Tuning a nanobody against a bacterial NIPSNAP protein

The target, a bacterial NIPSNAP family protein: MTAMSERIFELRTYVTNPGKLAALHRRFREHTLGLFERHGMEVVGFFTPTEGPDAERTLIYLLAFPDRATADQAWQNFRTDPDWIKAKDESEVDGPLMERIESQFLDPTDYSPVR

The starting nanobody, numbered sequentially along its chain: QVQLVESGGGLVQAGGSLRLSCAASGITISIFDMAWYRQDPGKQRALVARISSRGIIFYDDSVKGRFTISRDNAKNTVHLQMNSLKPEDTAVYYCNAQDALTDKFYWGQGTQVTVSS

Predicted structure:
């Protein structure tokens, strides 16, 4: 087995303000997915918890990047994209969506089927 | 290294006005969502007003029409104009800066607002 490239992953957990998860899902469907593709940000998956105190307000997703510098640059490009800025502002006319965002960068283990 | 310093709080009679100011250093607020929160004794901090990096404003229903949030990116400051103050507005008020894409939350030390009858 040859390591042609070593990817890193970023696990992101979005916890919305009460009643805002549907609006967050809509922003992802209508805007965020396309913006991730535009900026070369590979999505591994999107998930919601099946249980727990914040399950009804939580979106979890995993991104893959070639390395940390690429991840940092992709997020900077995403942050300044006029289409992202417009989508965020439109989604928040009735108040902020997010209560909390968590982010953790990860190296895959040698036994991980996702590498 | 990041500091948010609130000022402008104090004691005021009901019906009066105060202007809170928040001066930021160590960050450039132009890319941050800025907000004012309040904290009552024994309670969690509650959002009062928020202004996005692009100027989209949100107010809690209890302050709509009485409070105005504004930002001055050139001076790196945020303000809360508080008019028609009520005793129920008595609280510690905190300035907050939040990055829209990360969990970076910065808080000031708070300024006391006390509204007497």
């Amino acid at each position: 087995m040859t390591a042609m490239s070593e990817r890193i992953f970023e696990l992101r957990t979005y916890v919305t303000n009460p009643g805002k998860l549907a609006a967050l899902h809509r922003r992802f469907r209508e805007h965020t997915l396309g913006l991730f593709e535009r900026h070369g940000m590979e999505v591994v998956g999107f998930f919601t918890p099946t249980e727990g105190p914040d399950a009804e307000r939580t979106l979890i997703y995993l991104l893959a990047f070639p390395d940390r510098a690429t991840a940092d640059q992709a997020w900077q490009n995403f942050r300044t994209d006029p289409d992202w800025i417009k989508a965020k502002d439109e989604s928040e006319v009735d108040g902020p969506l997010m209560e909390r965002i968590e982010s953790q960068f990860l190296d895959p283990t040698d036994y991980s089927p996702v590498r | 290294q990041v500091q948010l310093v609130e000022s402008g709080g104090g004691l005021v009679q009901a019906g009066g006005s105060l202007r809170l100011s928040c001066a930021a250093s160590g960050i450039t607020i132009s890319i941050f969502d800025m907000a004012w929160y309040r904290q009552d004794p024994g309670k969690q901090r509650a959002l009062v007003a928020r202004i996005s990096s692009r100027g989209i404003i949100f107010y809690d229903d209890s302050v709509k029409g009485r409070f105005t949030i504004s930002r001055d990116n050139a001076k790196n400051t945020v303000h809360l104009q508080m008019n028609s103050l009520k005793p129920e507005d008595t609280a510690v008020y905190y300035c907050n800066a939040q990055d829209a894409l990360t969990d970076k939350f910065y808080w000031g030390q708070g300024t006391q607002v006390t509204v007497s009858s």

All structures and outcomes here are model predictions, and none has been checked by experiment.

The first candidate made the change Asp33Leu in the nanobody's CDR1, where the aspartate formed a salt bridge with the target's Lys88 and lay near its Glu92. The model rated it far less likely to bind than the start. No reliable pose emerged, which suggests that pairing with the lysine mattered more than any repulsion from the glutamate.

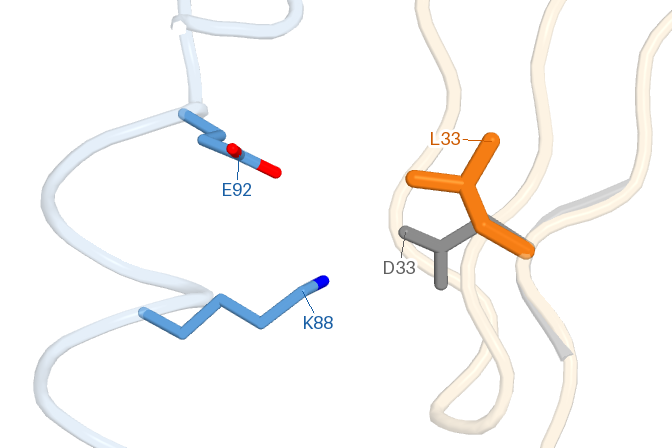
Asp33Leu laid onto the earlier pose near Lys88 and Glu92, with the old side chain gray, the new one orange and target residues blue. These views use one predicted model apiece and draw its polar contacts as dashes; the description keeps to bonds found in a majority of the models.

Next came Thr28Ser and Phe58Tyr together. Thr28 in CDR1 had no lasting contact, while Phe58 in CDR2 rested on the target's Asp94, Gly95 and Pro96 loop. Binding became more likely, by the model, and this candidate became the current lead. Tyr58 lay against Asp94 and Gly95, Ser28 stayed clear, and the nanobody's Arg50 now packed against the target's Glu92. A ring with a hydroxyl may suit this polar loop, though neither change was tried alone.

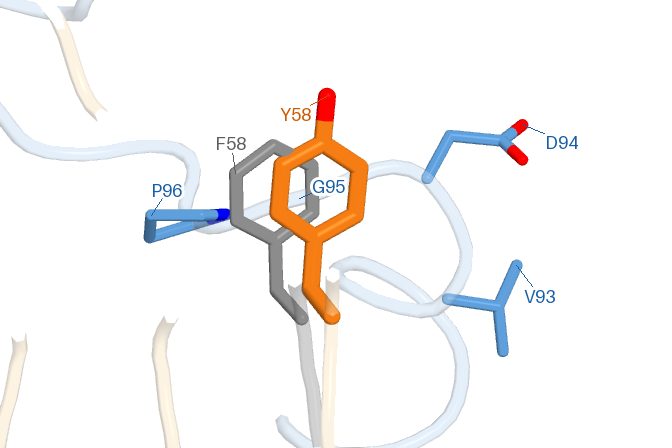
Phe58Tyr beside the target's Val93, Asp94, Gly95 and Pro96.

Asp33Lys was paired with Asp103Glu, replacing the partner of the target's Lys88 and a CDR3 residue that grazed its Ile101 and Glu102. The predicted chance of binding fell far below the current lead's. The model could not settle on a pose. A lysine facing Lys88 would turn attraction into repulsion, although the second change may have contributed.

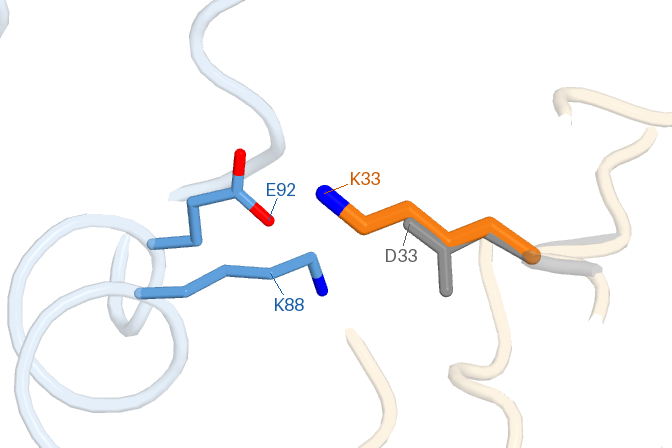
Asp33Lys laid onto the earlier pose, with the target's Lys88 and Glu92.

Ser52Gly removed a small CDR2 side chain that brushed the target's Lys88 and Asp89. This candidate was less likely to bind, by the model. Gly52 made no lasting contact, and CDR3 suffered too: Gln98 lost its hydrogen bond to the backbone of the target's Met98, and Phe105 came off the target's Glu99 and Arg100. Glycine's flexibility may have loosened the fit.

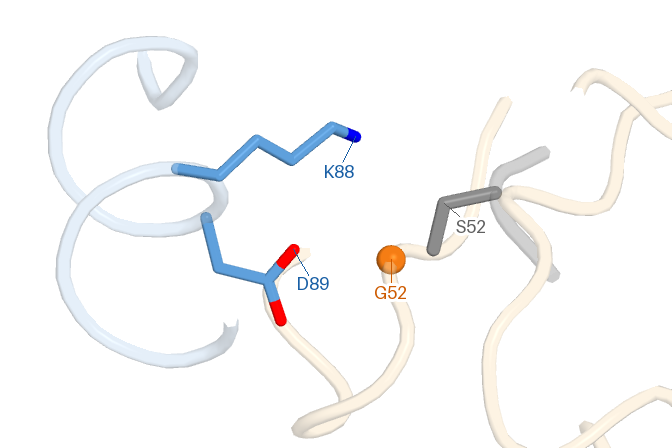
Ser52Gly near the target's Lys88 and Asp89.

Also in CDR2, Ile56Tyr replaced a side chain that leaned on Asp89 in a target helix. The model judged binding less likely. Tyrosine touched the same residue, while Arg50 stopped packing against the target's Glu92, so the larger ring seems to have disturbed its surroundings without gaining a partner.

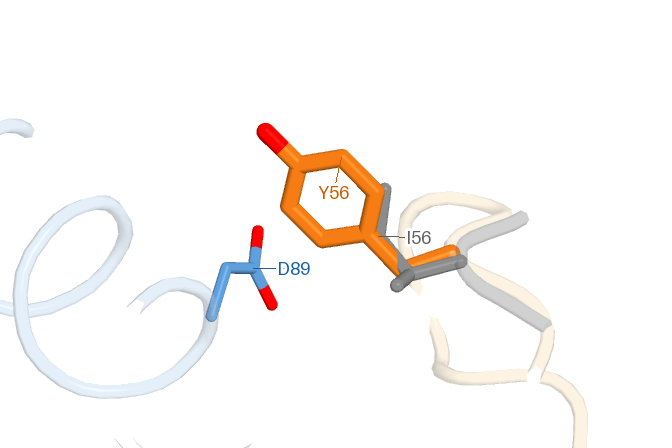
Ile56Tyr next to the target's Asp89.

Thr102Phe altered a CDR3 residue that only skimmed the target's Arg79 and Ile101. Predicted odds of binding dropped, and no dependable pose was found. The site may have little room for a large side chain.

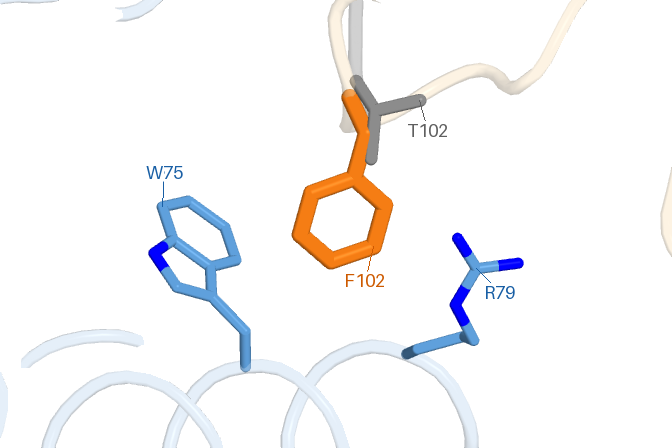
Thr102Phe with the target's Trp75 and Arg79.

The same threonine was changed in Thr102Arg, alongside Phe105Trp, where the CDR3 phenylalanine lay on the target's Glu99 and Arg100. The pair left the nanobody less likely to bind, according to the model. Arg102 made a salt bridge with the target's Asp72 but approached its positive Arg68 and Arg79, and Trp105 merely grazed Glu99. Arg50's packing on the target's Glu92 and Gln98's hydrogen bond also disappeared. Repulsion or added bulk could be responsible, and the two changes cannot be separated.

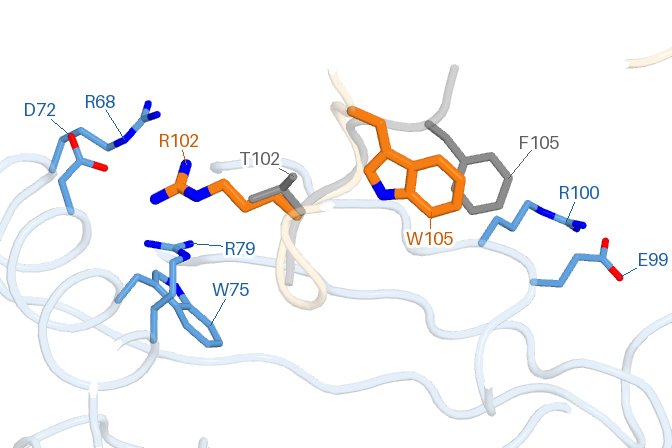
Thr102Arg and Phe105Trp among the target's Arg68, Asp72, Arg79, Glu99 and Arg100.

Ala100Pro changed a CDR3 residue that sat against the target's Lys88. The model found this candidate more likely to bind, making it the current lead. Proline itself touched the target's Arg79 and Lys88 only lightly, but the pose shifted. The nanobody's Asp103 gained salt bridges with the target's Arg12 and Arg79, and framework Tyr37 hydrogen-bonded to the target's Asn17. In exchange, the nanobody gave up Gln98's hydrogen bond, Asp99's salt bridge to Arg79 and Leu101's backbone bond to Arg12. Proline restricts the backbone, and it probably favored a loop shape that presented Asp103 to the arginines.

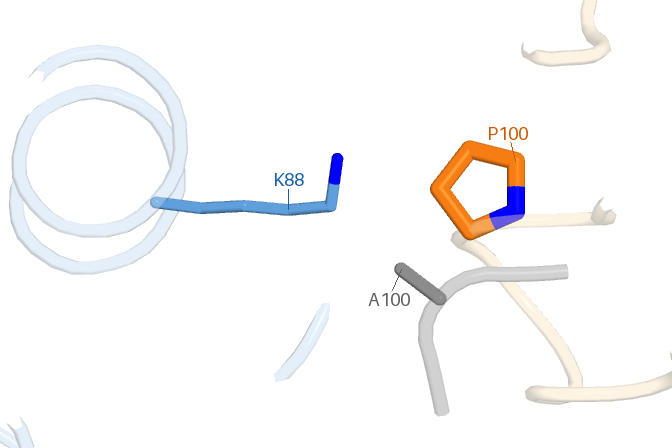
Ala100Pro beside the target's Lys88.

Ser53Val changed a CDR2 residue with no regular target contact. By the model, binding became far less likely, and no trustworthy pose remained. The contacts do not explain this, though a branched side chain might strain the loop's turn.

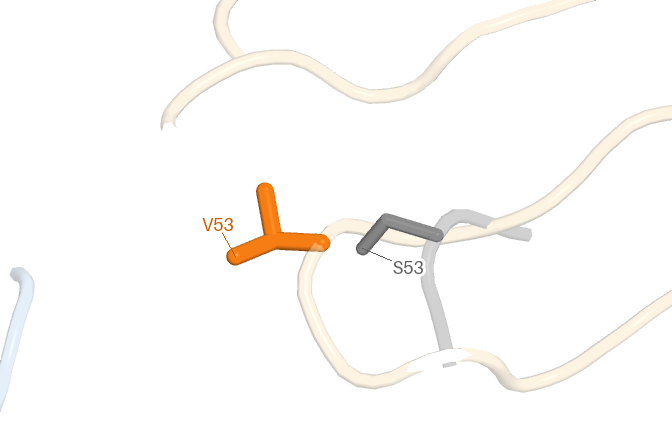
Ser53Val, with no target residue close enough to be drawn.

Gln98Tyr followed, at a CDR3 position that had been out of steady contact since the pose shifted. This candidate was far more likely to bind, by the model, and took over as the current lead. Tyr98 only brushed the target's Lys88 and Ile101, too little to explain so large a gain. The ring may have filled space at the interface or braced CDR3.

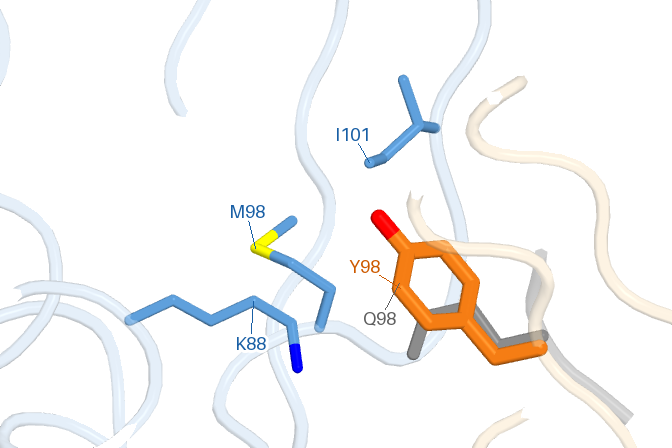
Gln98Tyr with the target's Lys88, Met98 and Ile101.

Asp33Tyr returned to the aspartate paired with the target's Lys88. The modelled likelihood of binding fell steeply. Tyrosine just reached Lys88 and Asp89, while the nanobody's Arg54 and Ile56 lost their packing on the target's Ile85 and Asp89, respectively. Every replacement tried at position 33 removed the negative charge, the likeliest common cause.

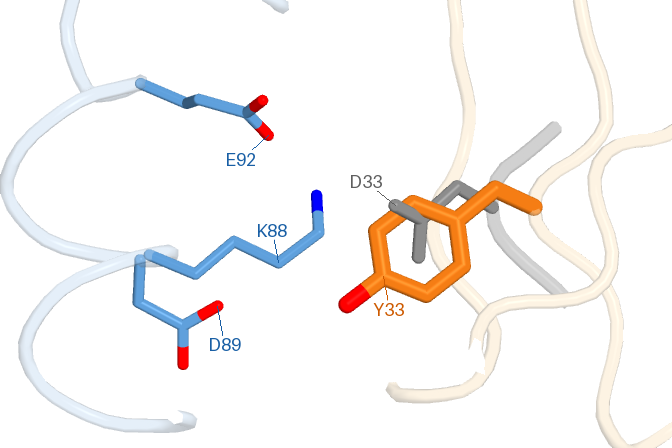
Asp33Tyr near the target's Lys88, Asp89 and Glu92.

Tyr98His and Leu101Tyr were combined in CDR3. Tyr98 had lightly touched the target's Lys88 and Ile101, and Leu101 had packed on the target's Arg79 and bonded to it through its own backbone. The model considered the result far less likely to bind. His98 grazed only Lys88, while Tyr101 kept the Arg79 contacts and added the target's Thr80. Losing Tyr98 is a plausible cause, given its earlier benefit, but Tyr101 could share the blame.

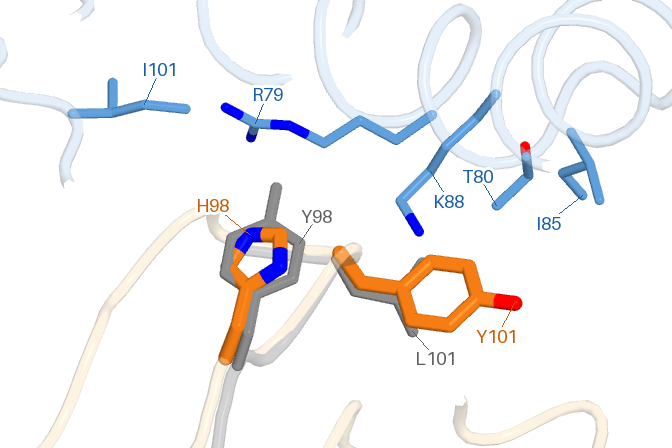
Leu101Tyr and Tyr98His with the target's Arg79, Thr80, Ile85, Lys88 and Ile101.

Tyr58Gln replaced the CDR2 ring lying over the target's Asp94 and Gly95. Binding was predicted to be less likely. Glutamine kept Gly95 and hydrogen-bonded to the backbone of the target's Glu92, but it left Asp94, and the nanobody's Arg54 came off the target's Ile85. The new bond apparently could not replace a broad, flat contact.

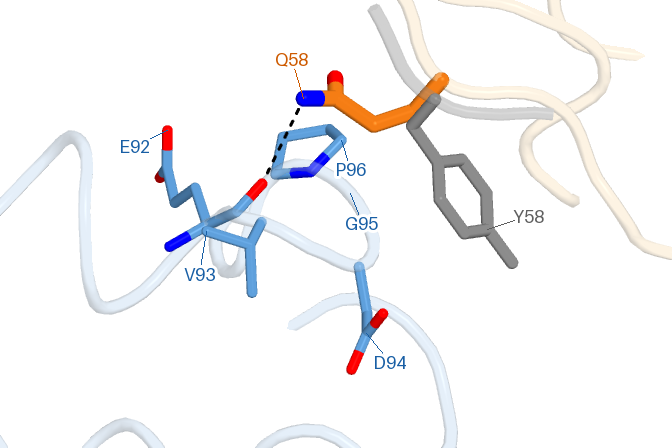
Tyr58Gln along the target's Glu92 to Pro96 stretch.

Asp103Leu changed the CDR3 residue that bridged to the target's Arg12 and Arg79 and rested on its Ile101. This candidate came out far less likely to bind in the model, which could not place it with confidence. Leucine is similar in size but uncharged, so the lost salt bridges probably account for the drop.

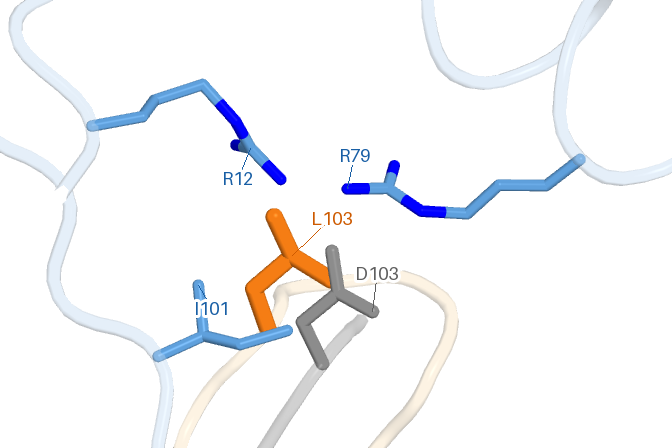
Asp103Leu with the target's Arg12, Arg79 and Ile101.

Tyr58Leu revisited the ring over the target's Asp94 and Gly95. By the model, it was far less likely to bind than the current lead. Leucine held only Asp94. Together with the glutamine result, this suggests that the loop prefers an aromatic face and that hydrophobicity alone is not enough.

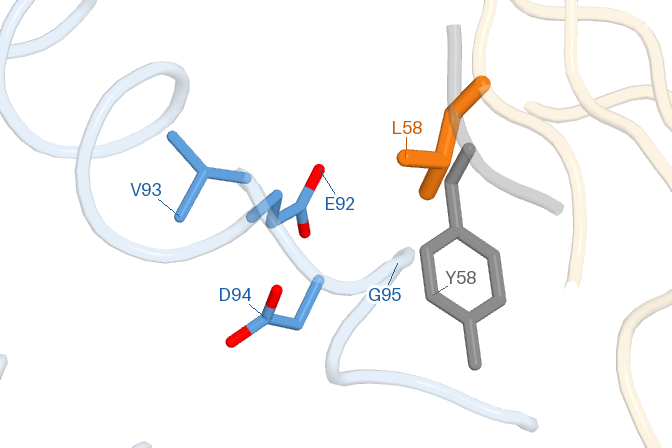
Tyr58Leu beside the target's Glu92, Val93, Asp94 and Gly95.

Phe105Arg replaced a CDR3 ring that by now spread across the target's Met98, Glu99, Arg100 and Ile101. Predicted chances of binding fell sharply, with no convincing pose. Arginine probably could not reproduce the ring's packing along this strand, and it may have been repelled by Arg100.

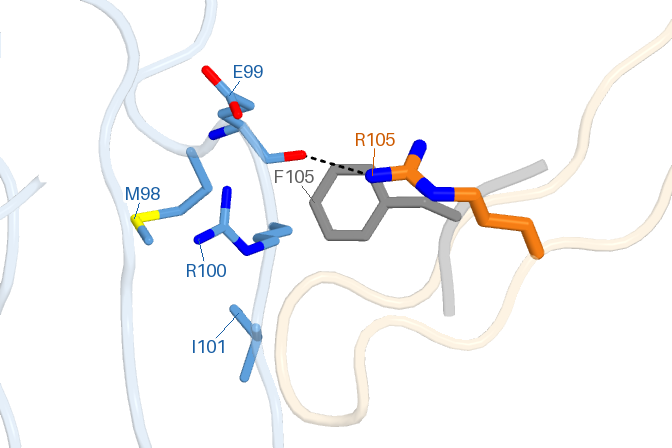
Phe105Arg with the target's Met98, Glu99, Arg100 and Ile101.

The best design overall was the Gln98Tyr candidate, which also carried Thr28Ser, Phe58Tyr and Ala100Pro. The model rated it far more likely to bind than the start and was confident in its interface.

Its sequence: QVQLVESGGGLVQAGGSLRLSCAASGISISIFDMAWYRQDPGKQRALVARISSRGIIYYDDSVKGRFTISRDNAKNTVHLQMNSLKPEDTAVYYCNAYDPLTDKFYWGQGTQVTVSS

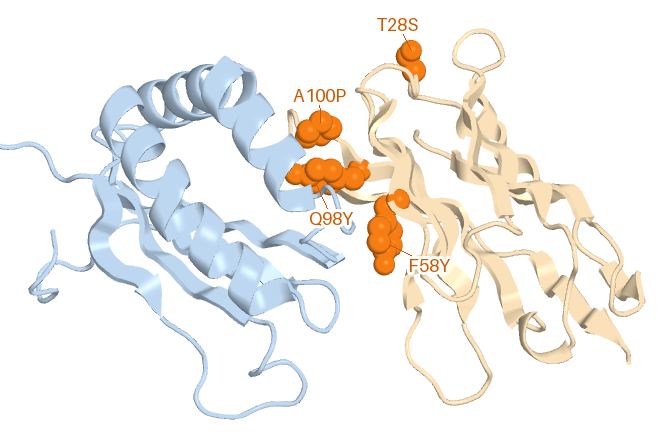
The final complex, with the target pale blue, the nanobody pale orange and side chains that differ from the start as orange spheres.

Against this target, the predictions favor a binder that matches charges closely. The nanobody's Asp33 should face the target's Lys88, and its Asp103 should meet Arg12 and Arg79. In the final model, binder Arg50 and Arg54 also paired with the target's Glu92 and Asp89, framework Tyr37 and Leu47 met its Asn17 and Pro96, and Leu101 held its Arg79, though none of these was changed alone.

They also favor aromatic rings over the target's extended surfaces: Tyr58 on the Asp94 and Gly95 loop, and Phe105 along Met98 to Ile101. Within CDR3, Tyr98 and Pro100 were preferred despite making little contact, perhaps because they shape the loop. The things to avoid, by the model, are removing the charge at binder position 33 or 103, giving up the ring at 58 or 105, adding bulk at 56 or 102, and assuming that Ser52 and Ser53 are free to change because they touch so little.